Biochemist: How does the starting design, a minibinder of 67 residues, sit on its target, a lipocalin-like domain-containing protein from Cyclobacteriaceae?

Target: MKFNYNPLYFACLLLLASLFSCKDDDDPKPEPPKEKTKTELLTQNWNLIKLTANGSDQPTDGYTIRFTASNSYTARGALLSVQETGTWAFNSSESEVLLNGGPDKFLINTLTASKMILTINQTNYKAGAVELKLEFEM

Starting design: SEDAELEAELGRRFGSRQQQILIRIALERIREAERRGERRRARRLRRALRRARTSEEILAVLQEAQQ

Backbone model:
């Protein structure tokens, strides 16, 4: 066990934590363009602009959803949900958003600063699954 | 209302967000048919939705309501 009574050791630990949390510096290149994390991209107020079921347009009912960095969400809209609050999390690969610990989950098709496309699929492929595709803009 | 009671009954039976969305879409399509004057067809579709026991059966009602 090393003796870490020196402030320098604390500074090194903080630097290591910073490196793990803020860089994609496995890349040897100069400082890359500033990239937002998926959390930073998700945690906005989103307006549903298009809903399709197997490609067929459905009413959007003015649905909105806001995600926060404290892992909460608030959603409004009569068709998709009544006014609702809860928690959100990514799965381990950040490919899906889980609501309230599951089983409600949305596959992330697209997530940028201005656009979010989520899909919901049935798990039973033999019955001709319905794909719900939700397109949001901020 | 009749649709609110039906939605509540189906909500006790089906728990997933996907299922809830499918039920709401089906009901909106049924209401569209009713607004077009197809009251008998709308009533039949509501009965079919009430009888649904699987996501596939909800989907079948939704697809029929789209015709």
């Amino acid at each position: 066990m090393k003796f870490n009574y020196n402030p320098l050791y604390f500074a090194c630990l903080l630097l290591l934590a910073s490196l793990f949390s803020c860089k994609d510096d496995d890349d040897p290149k100069p400082e890359p363009p500033k990239e937002k994390t998926k959390t930073e991209l998700l945690t906005q107020n989103w307006n549903l602009i298009k809903l399709t079921a197997n490609g067929s347009d459905q009413p959007t009912d003015g649905y909105t959803i806001r995600f926060t960095a404290s892992n909460s969400y608030t959603a409004r809209g009569a068709l998709l949900s009544v006014q609702e609050t809860g928690t959100w999390a990514f799965n381990s690969s950040e490919s899906e958003v889980l609501l309230n610990g599951g089983p409600d989950k949305f596959l992330i098709n697209t997530l940028t600063a201005s656009k979010m496309i989520l899909t919901i699929n049935q798990t039973n492929y033999k019955a001709g699954a319905v794909e719900l595709k939700l397109e949001f803009e901020m | 209302s009749e649709d609110a009671e039906l939605e509540a009954e189906l909500g006790r039976r089906f728990g997933s967000r996907q299922q809830q969305i499918l039920i709401r879409i089906a009901l909106e399509r049924i209401r569209e048919a009713e607004r077009r004057g197809e009251r008998r067809r709308a009533r039949r579709l509501r009965r079919a939705l009430r009888r649904a026991r699987t996501s596939e059966e909800i989907l079948a009602v939704l697809q029929e309501a789209q015709q």

Structural biologist: All the structures and binding effects here are computed predictions, not laboratory measurements. The binder leans mainly on its second helix. Its Gln18, Ile21 and Leu22 cover a largely hydrophobic patch that includes target Leu80, Ile120, Val130 and Leu132, and its Ile25 rests on target Gln58. Around them, binder Arg17 forms a salt bridge with target Asp104, while binder Arg24 and Arg29 add hydrogen bonds. From the fourth helix, Leu59 reaches target Val130.

Biochemist: What happens with Arg17Lys in the binder?

Structural biologist: It is predicted to be tolerated, scoring level with the starting design, which we keep. Lysine still lies against target Asp104 and bonds to its backbone, but the salt bridge moves to target Glu84. With both acids nearby, either positive side chain can apparently find a partner.

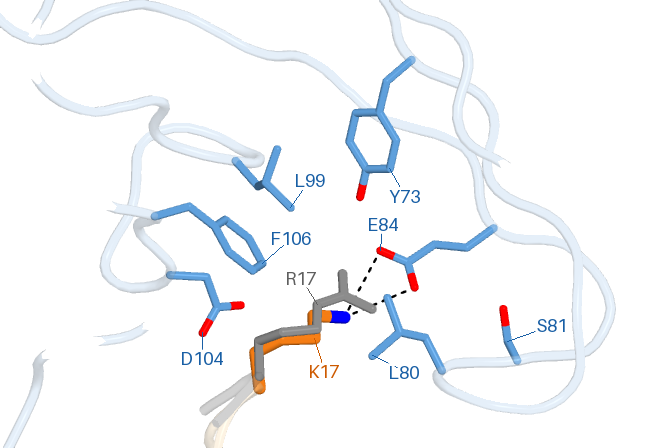
Arg17Lys, with the old side chain in gray, the new one in orange, and target residues including Glu84 and Asp104 in blue. The close-ups each come from a single predicted structure, whose polar contacts are dashed; some don't hold up in repeat predictions, and the text doesn't count them.

Biochemist: And Glu56Ser, in the fourth helix?

Structural biologist: That mutant scores about the same and is not carried forward. Glutamate only grazes target Ala127, and serine only grazes target Gly128 and Val130, so the position seems to contribute little.

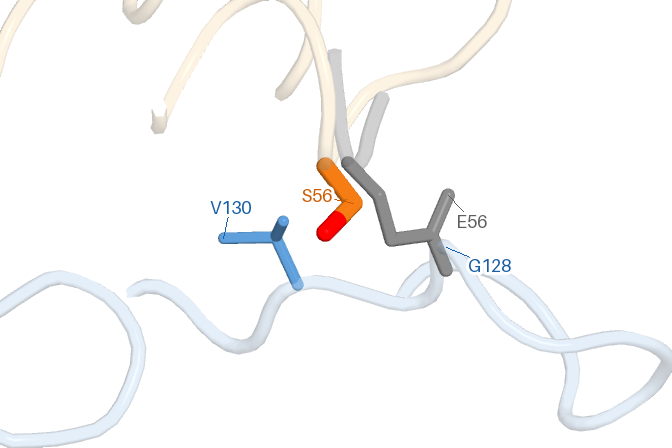
Glu56Ser near target Gly128 and Val130, with the old binder superimposed on the new pose.

Biochemist: What does Ile25Leu do in the second helix?

Structural biologist: It is predicted to be advantageous and gives us the best design so far. Leucine keeps isoleucine's contact with target Gln58 and also reaches target Leu51 and Leu79. The side chains are equal in size, so the gain probably comes from shape: branching farther from the backbone may suit these hydrophobic neighbors.

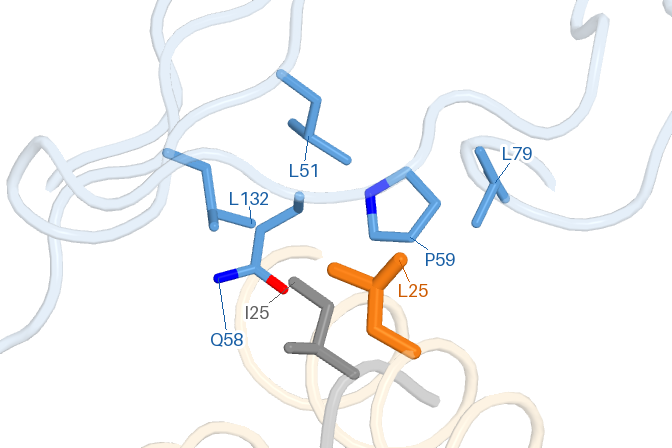
Ile25Leu among target Leu51, Gln58 and Leu79.

Biochemist: With Leu25 in place, how does Leu22Lys fare?

Structural biologist: It scores far below the best design so far. Binder Leu22 lies against target Val130 and Leu132, and with lysine there the binder cannot be placed reliably. I have no new contacts to interpret, but burying a charge against those nonpolar side chains would probably be costly.

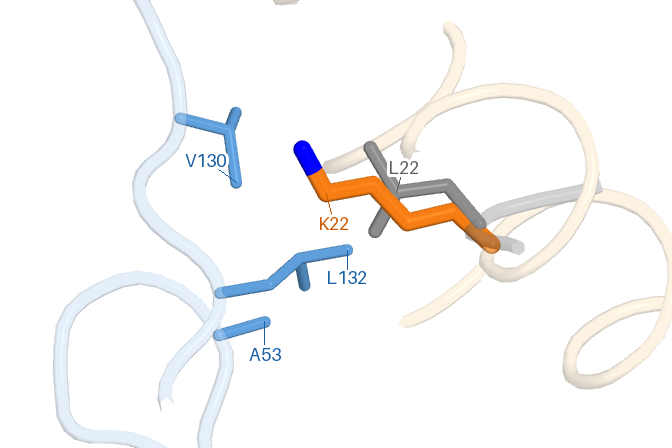
Leu22Lys overlaid on the earlier design's pose, beside target Ala53, Val130 and Leu132.

Biochemist: What about Leu59Phe, on the fourth helix?

Structural biologist: This mutant scores above the best design so far and replaces it. Leucine meets only target Val130, whereas phenylalanine also covers target Ala53, Asn54 and Ser56. The broad ring seems to span surface that leucine cannot reach.

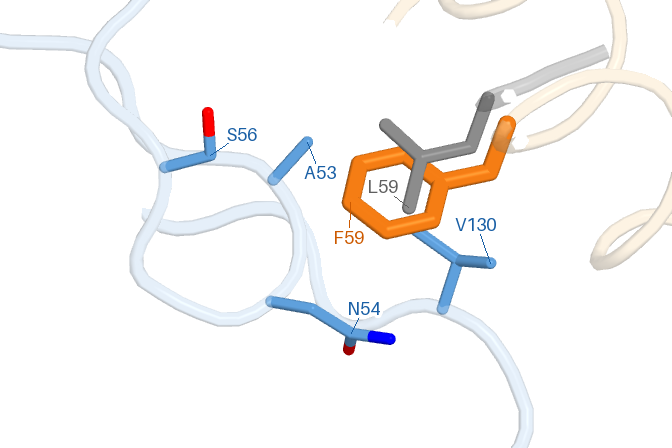
Leu59Phe with target Ala53, Asn54, Ser56 and Val130.

Biochemist: So we carry Leu25 and Phe59. What does Leu22Phe do?

Structural biologist: It is predicted to be severely damaging. In place of leucine's fit against target Val130 and Leu132, there is no trustworthy arrangement of the complex. Phenylalanine is hydrophobic too, so together with the lysine result this suggests that size and shape matter here as well as polarity.

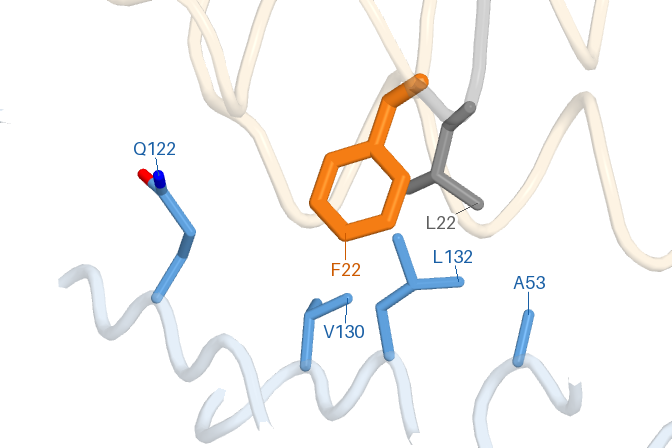
Leu22Phe near target Ala53, Gln122, Val130 and Leu132.

Biochemist: And Phe59Ala?

Structural biologist: That scores below the best design so far, so Phe59 stays. Alanine still touches target Val130 but gives up target Ala53, Asn54 and Ser56, which supports the idea that the ring's extra reach is what helps.

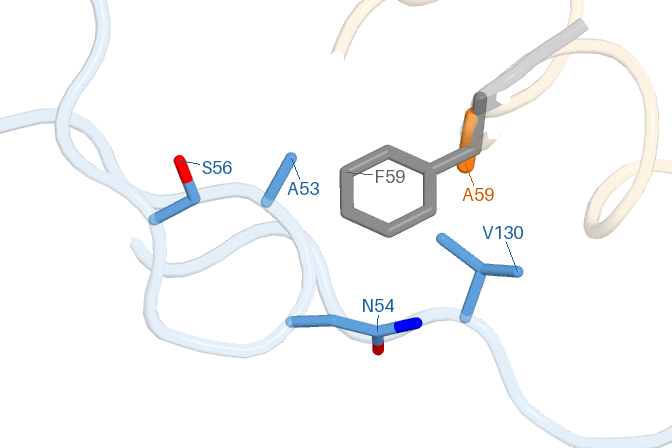
Phe59Ala beside target Ala53, Asn54, Ser56 and Val130.

Biochemist: How does Arg17His compare?

Structural biologist: The mutation is predicted to be damaging. In the current design, arginine forms a salt bridge with target Asp104 and a hydrogen bond to the backbone of target Ser81. Histidine bonds instead to the backbones of target Leu80 and Lys105, and rests against target Asp104, Phe106 and Ile120. It is mostly uncharged, and its new contacts apparently do not make up for the salt bridge.

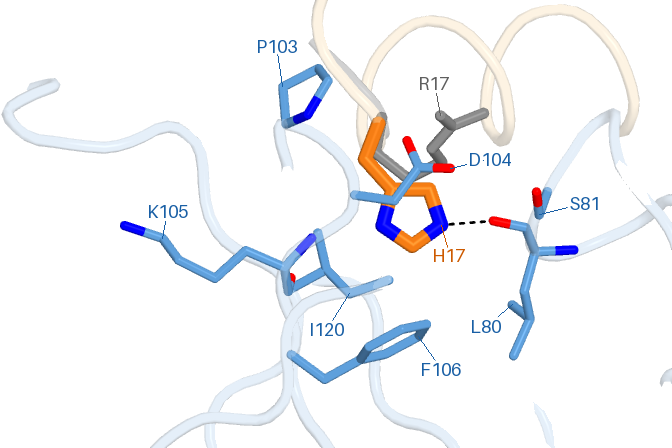
Arg17His among target Leu80, Asp104, Lys105, Phe106 and Ile120.

Biochemist: What about Gln18Val, next door?

Structural biologist: It is predicted to be tolerated, with no clear gain, so Gln18 remains. Glutamine contacts target Gln122, Val130 and Leu132 and bonds to the Val130 backbone. Valine loses that bond but adds contacts with target Ile120 and Asn121, which may be an even trade.

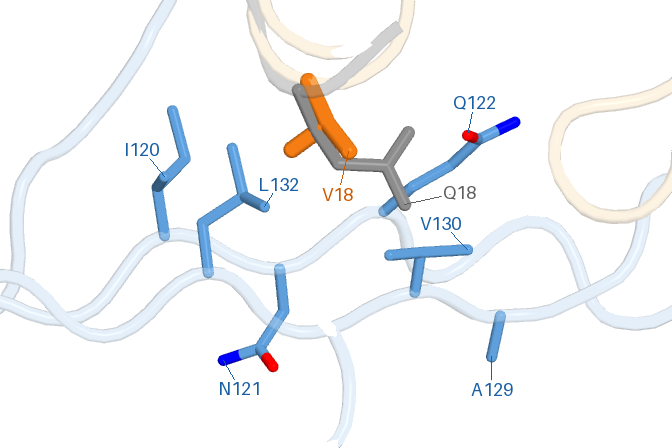
Gln18Val with target Ile120, Asn121, Gln122, Val130 and Leu132.

Biochemist: And Ser55Asn, in the fourth helix?

Structural biologist: It scores below the best design so far. Serine just brushes target Gln122 and Val130, and asparagine does little more, also skimming target Gly128. Elsewhere, binder Arg24 loses a hydrogen bond to target Ser81, but the local contacts do not explain the drop.

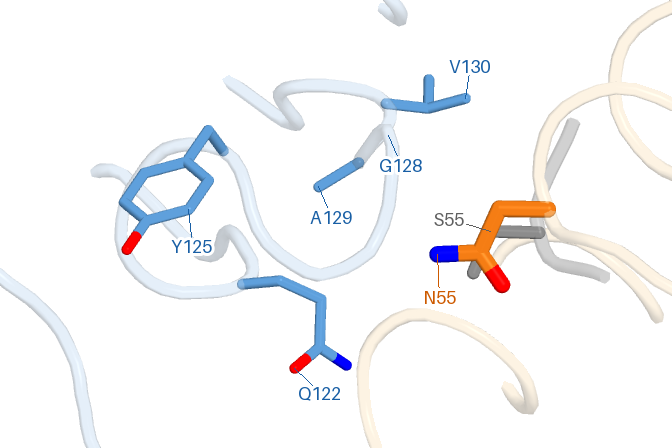
Ser55Asn near target Gln122, Gly128 and Val130.

Biochemist: What is the prediction for Gln18Phe?

Structural biologist: It is predicted to be strongly damaging. The ring touches the same target residues as valine does, and likewise lacks glutamine's bond to the backbone of target Val130, so those changes alone cannot account for it. Its bulk may shift the binder, since binder Phe59 loses contact with target Ser56 and binder Gln66 loses its bond to the backbone of target Asp57.

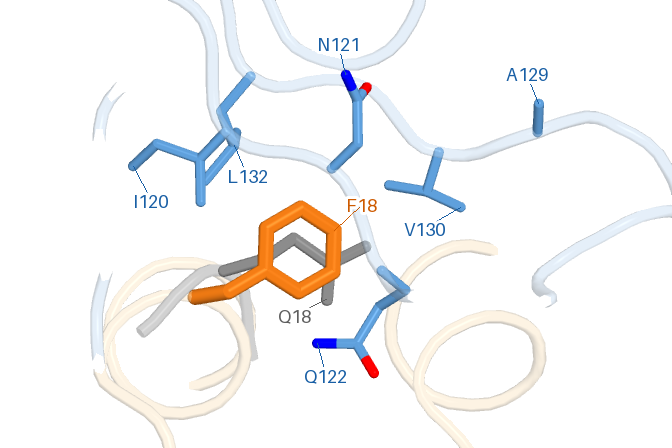
Gln18Phe among target Ile120, Asn121, Gln122, Val130 and Leu132.

Biochemist: How does Leu25Asn do?

Structural biologist: This mutant scores far below the best design so far. Leucine sits against target Leu51 and Gln58, while the polar asparagine hardly reaches them. Neighboring binder Arg24 also loses its hydrogen bonds to target Ala78 and Ser81. Nonpolar packing at position 25 may help seat this stretch of helix.

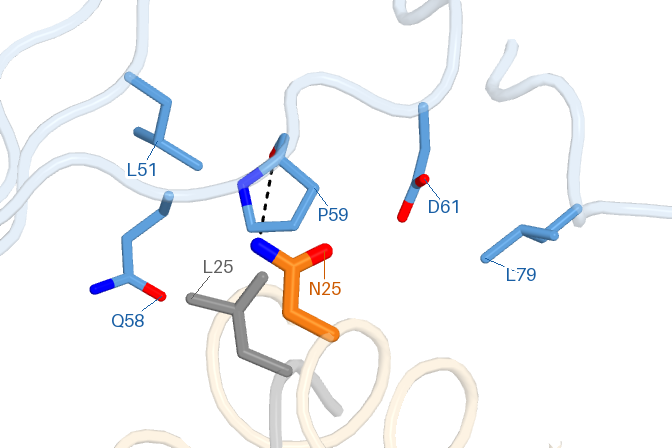
Leu25Asn with target Leu51, Gln58, Pro59 and Asp61.

Biochemist: And Leu25Lys?

Structural biologist: It is predicted to be highly damaging, and no dependable binding pose emerges. Lysine has a long carbon chain, but its charged tip is probably a poor match for the spot where leucine meets target Leu51 and Gln58.

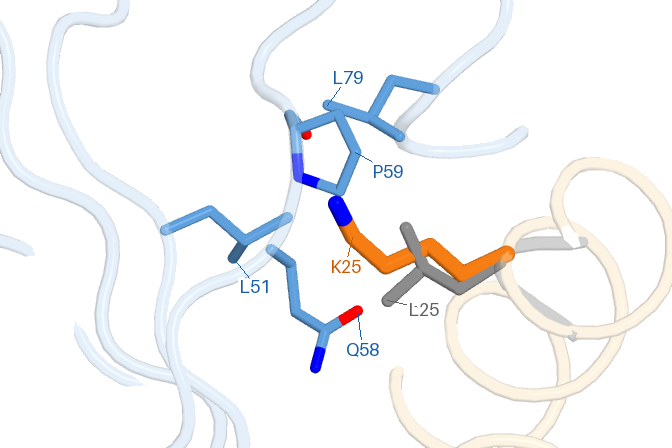
Leu25Lys overlaid on the earlier design's pose, near target Leu51, Gln58, Pro59 and Leu79.

Biochemist: What happens with Arg17Met?

Structural biologist: It scores far below the best design so far, with no convincing placement on the target. Methionine is long and flexible like arginine but cannot form its salt bridge with target Asp104. Since lysine is tolerated in the starting design and histidine scores lower here, I infer that positive charge matters.

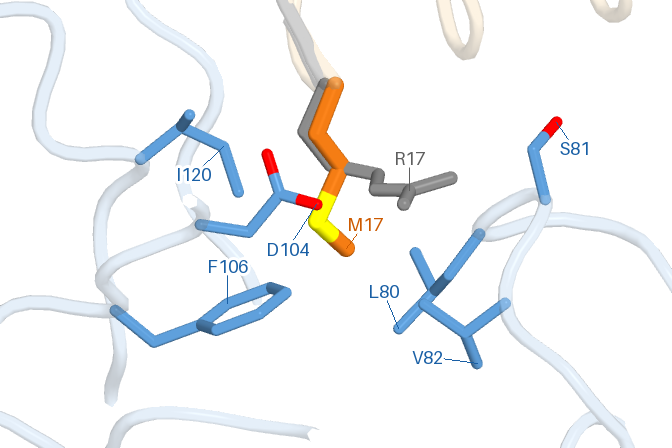
Arg17Met overlaid on the earlier design's pose, beside target Ser81, Val82 and Asp104.

Biochemist: Glu56Lys reverses a charge. What follows?

Structural biologist: It is predicted to be tolerated, and the best design so far is unchanged. Glutamate lightly touches target Gly128, Ala129 and Val130, and lysine skims only Gly128. As with serine, the position looks too peripheral for its charge to count.

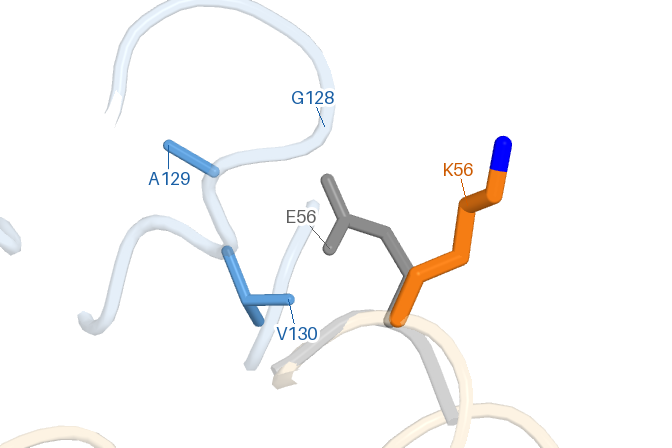
Glu56Lys beside target Gly128, Ala129 and Val130.

Biochemist: What about Ser55Leu?

Structural biologist: That mutant scores below the best design so far. Unlike serine, leucine packs against target Ala129 and Val130, but other contacts rearrange: binder Phe59 loses target Ser56, and binder Arg17 trades its backbone bond with target Ser81 for one with target Lys105. With asparagine also scoring lower, a small side chain may fit best.

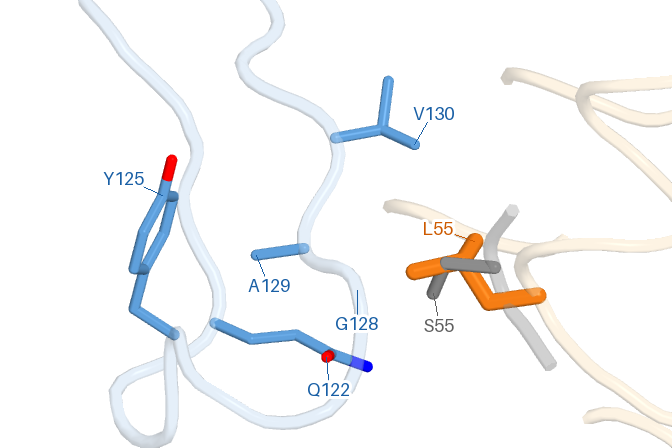
Ser55Leu near target Gln122, Ala129 and Val130.

Biochemist: How does Leu25Gln compare?

Structural biologist: It is predicted to be very damaging. Glutamine keeps contact with target Leu51, exchanges target Gln58 for Leu79, and bonds to the backbone of target Pro59. Those contacts look reasonable and do not explain so large a fall. The cost of taking a polar group out of water might, which would also fit asparagine and lysine.

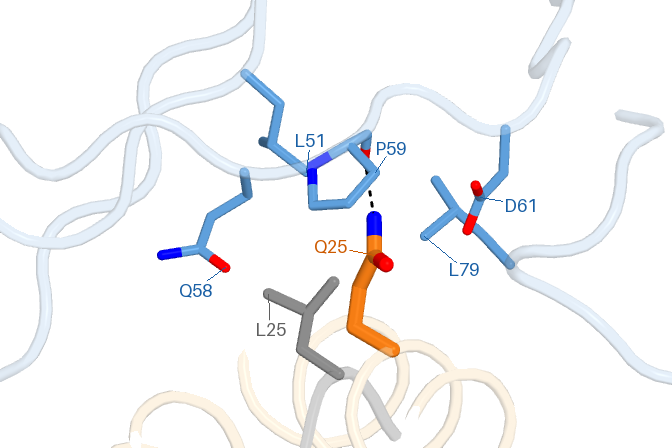
Leu25Gln among target Leu51, Gln58, Pro59 and Leu79.

Biochemist: And Ser16Glu, in the loop before the second helix?

Structural biologist: It scores far above the best design so far and takes its place. Serine contacts only target Gln122, while the longer glutamate also reaches target Thr123 and hydrogen-bonds to its backbone. Binder Arg17 gains a salt bridge with target Glu84, and binder Arg24 a bond to the backbone of target Leu80, though Arg17 loses its bond to target Ser81. The added grip on the target's loop and the rearranged neighbors may both contribute.

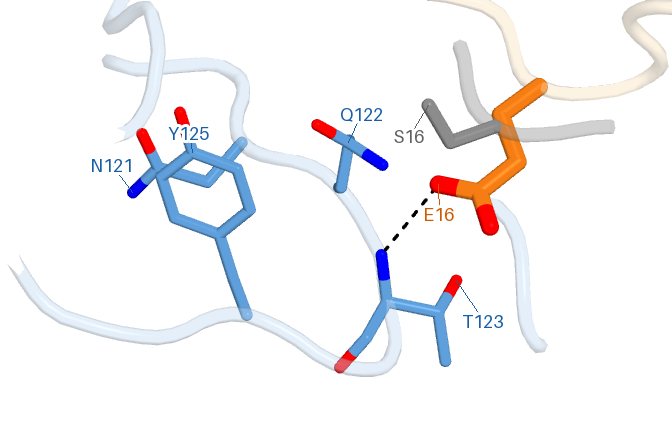
Ser16Glu with target Asn121, Gln122, Thr123 and Tyr125.

Biochemist: What does Gln18Val do now that Glu16 is present?

Structural biologist: Here it is predicted to be damaging, so Gln18 stays. Valine contacts target Ile120, Gln122, Val130 and Leu132, but loses glutamine's contact with target Asn121 and its bond to the Val130 backbone. The newly gained links from binder Arg17 to target Glu84 and from binder Arg24 to target Leu80 disappear too. That may be why a mutation tolerated alongside Ser16 carries a cost alongside Glu16.

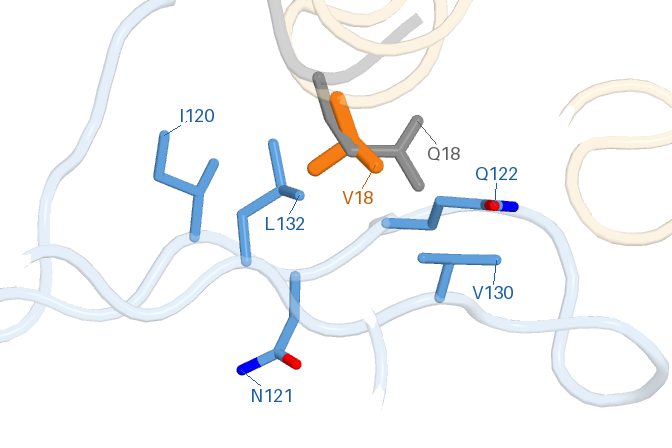
Gln18Val beside target Ile120, Asn121, Gln122, Val130 and Leu132.

Biochemist: Which design ranks highest overall?

Structural biologist: The one with Ser16Glu + Ile25Leu + Leu59Phe. It scores far above the starting design, and its interface is predicted with confidence.

Its sequence is: SEDAELEAELGRRFGERQQQILIRLALERIREAERRGERRRARRLRRALRRARTSEEIFAVLQEAQQ

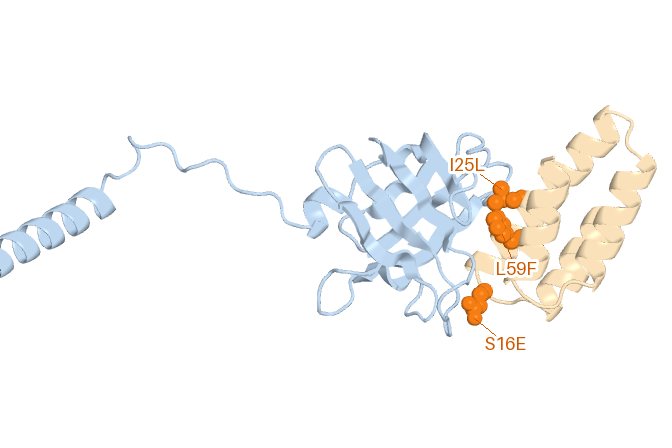
The whole final complex, with the target in pale blue, the binder in pale orange, and the side chains from Ser16Glu + Ile25Leu + Leu59Phe as orange spheres.

Biochemist: What does this target want from a binder, then?

Structural biologist: The predictions favor a helix with a well-fitted hydrophobic face. Binder Ile21, Leu22 and Leu25 cover target Leu51, Leu79, Leu80, Val130 and Leu132, although no mutant tests position 21. Leucine is the preferred residue among those tried at 22 and 25. On the fourth helix, a broad ring at 59 extends the packing from target Val130 toward Ala53 and Asn54.

Around that core, they favor polar anchors: glutamate at binder position 16 to reach the backbone of target Thr123, a positive charge at 17 for target Glu84 and Asp104, and glutamine at 18 for the backbone of target Val130. Binder position 55 does best as a small serine, while 56 accepts either charge or none.

The changes to avoid in the binder, by these predictions, are polar or charged side chains at 25, lysine or a bulky ring at 22, loss of the charge at 17, and larger residues at 55. At 18, they disfavor phenylalanine, and valine as well once Glu16 is in place.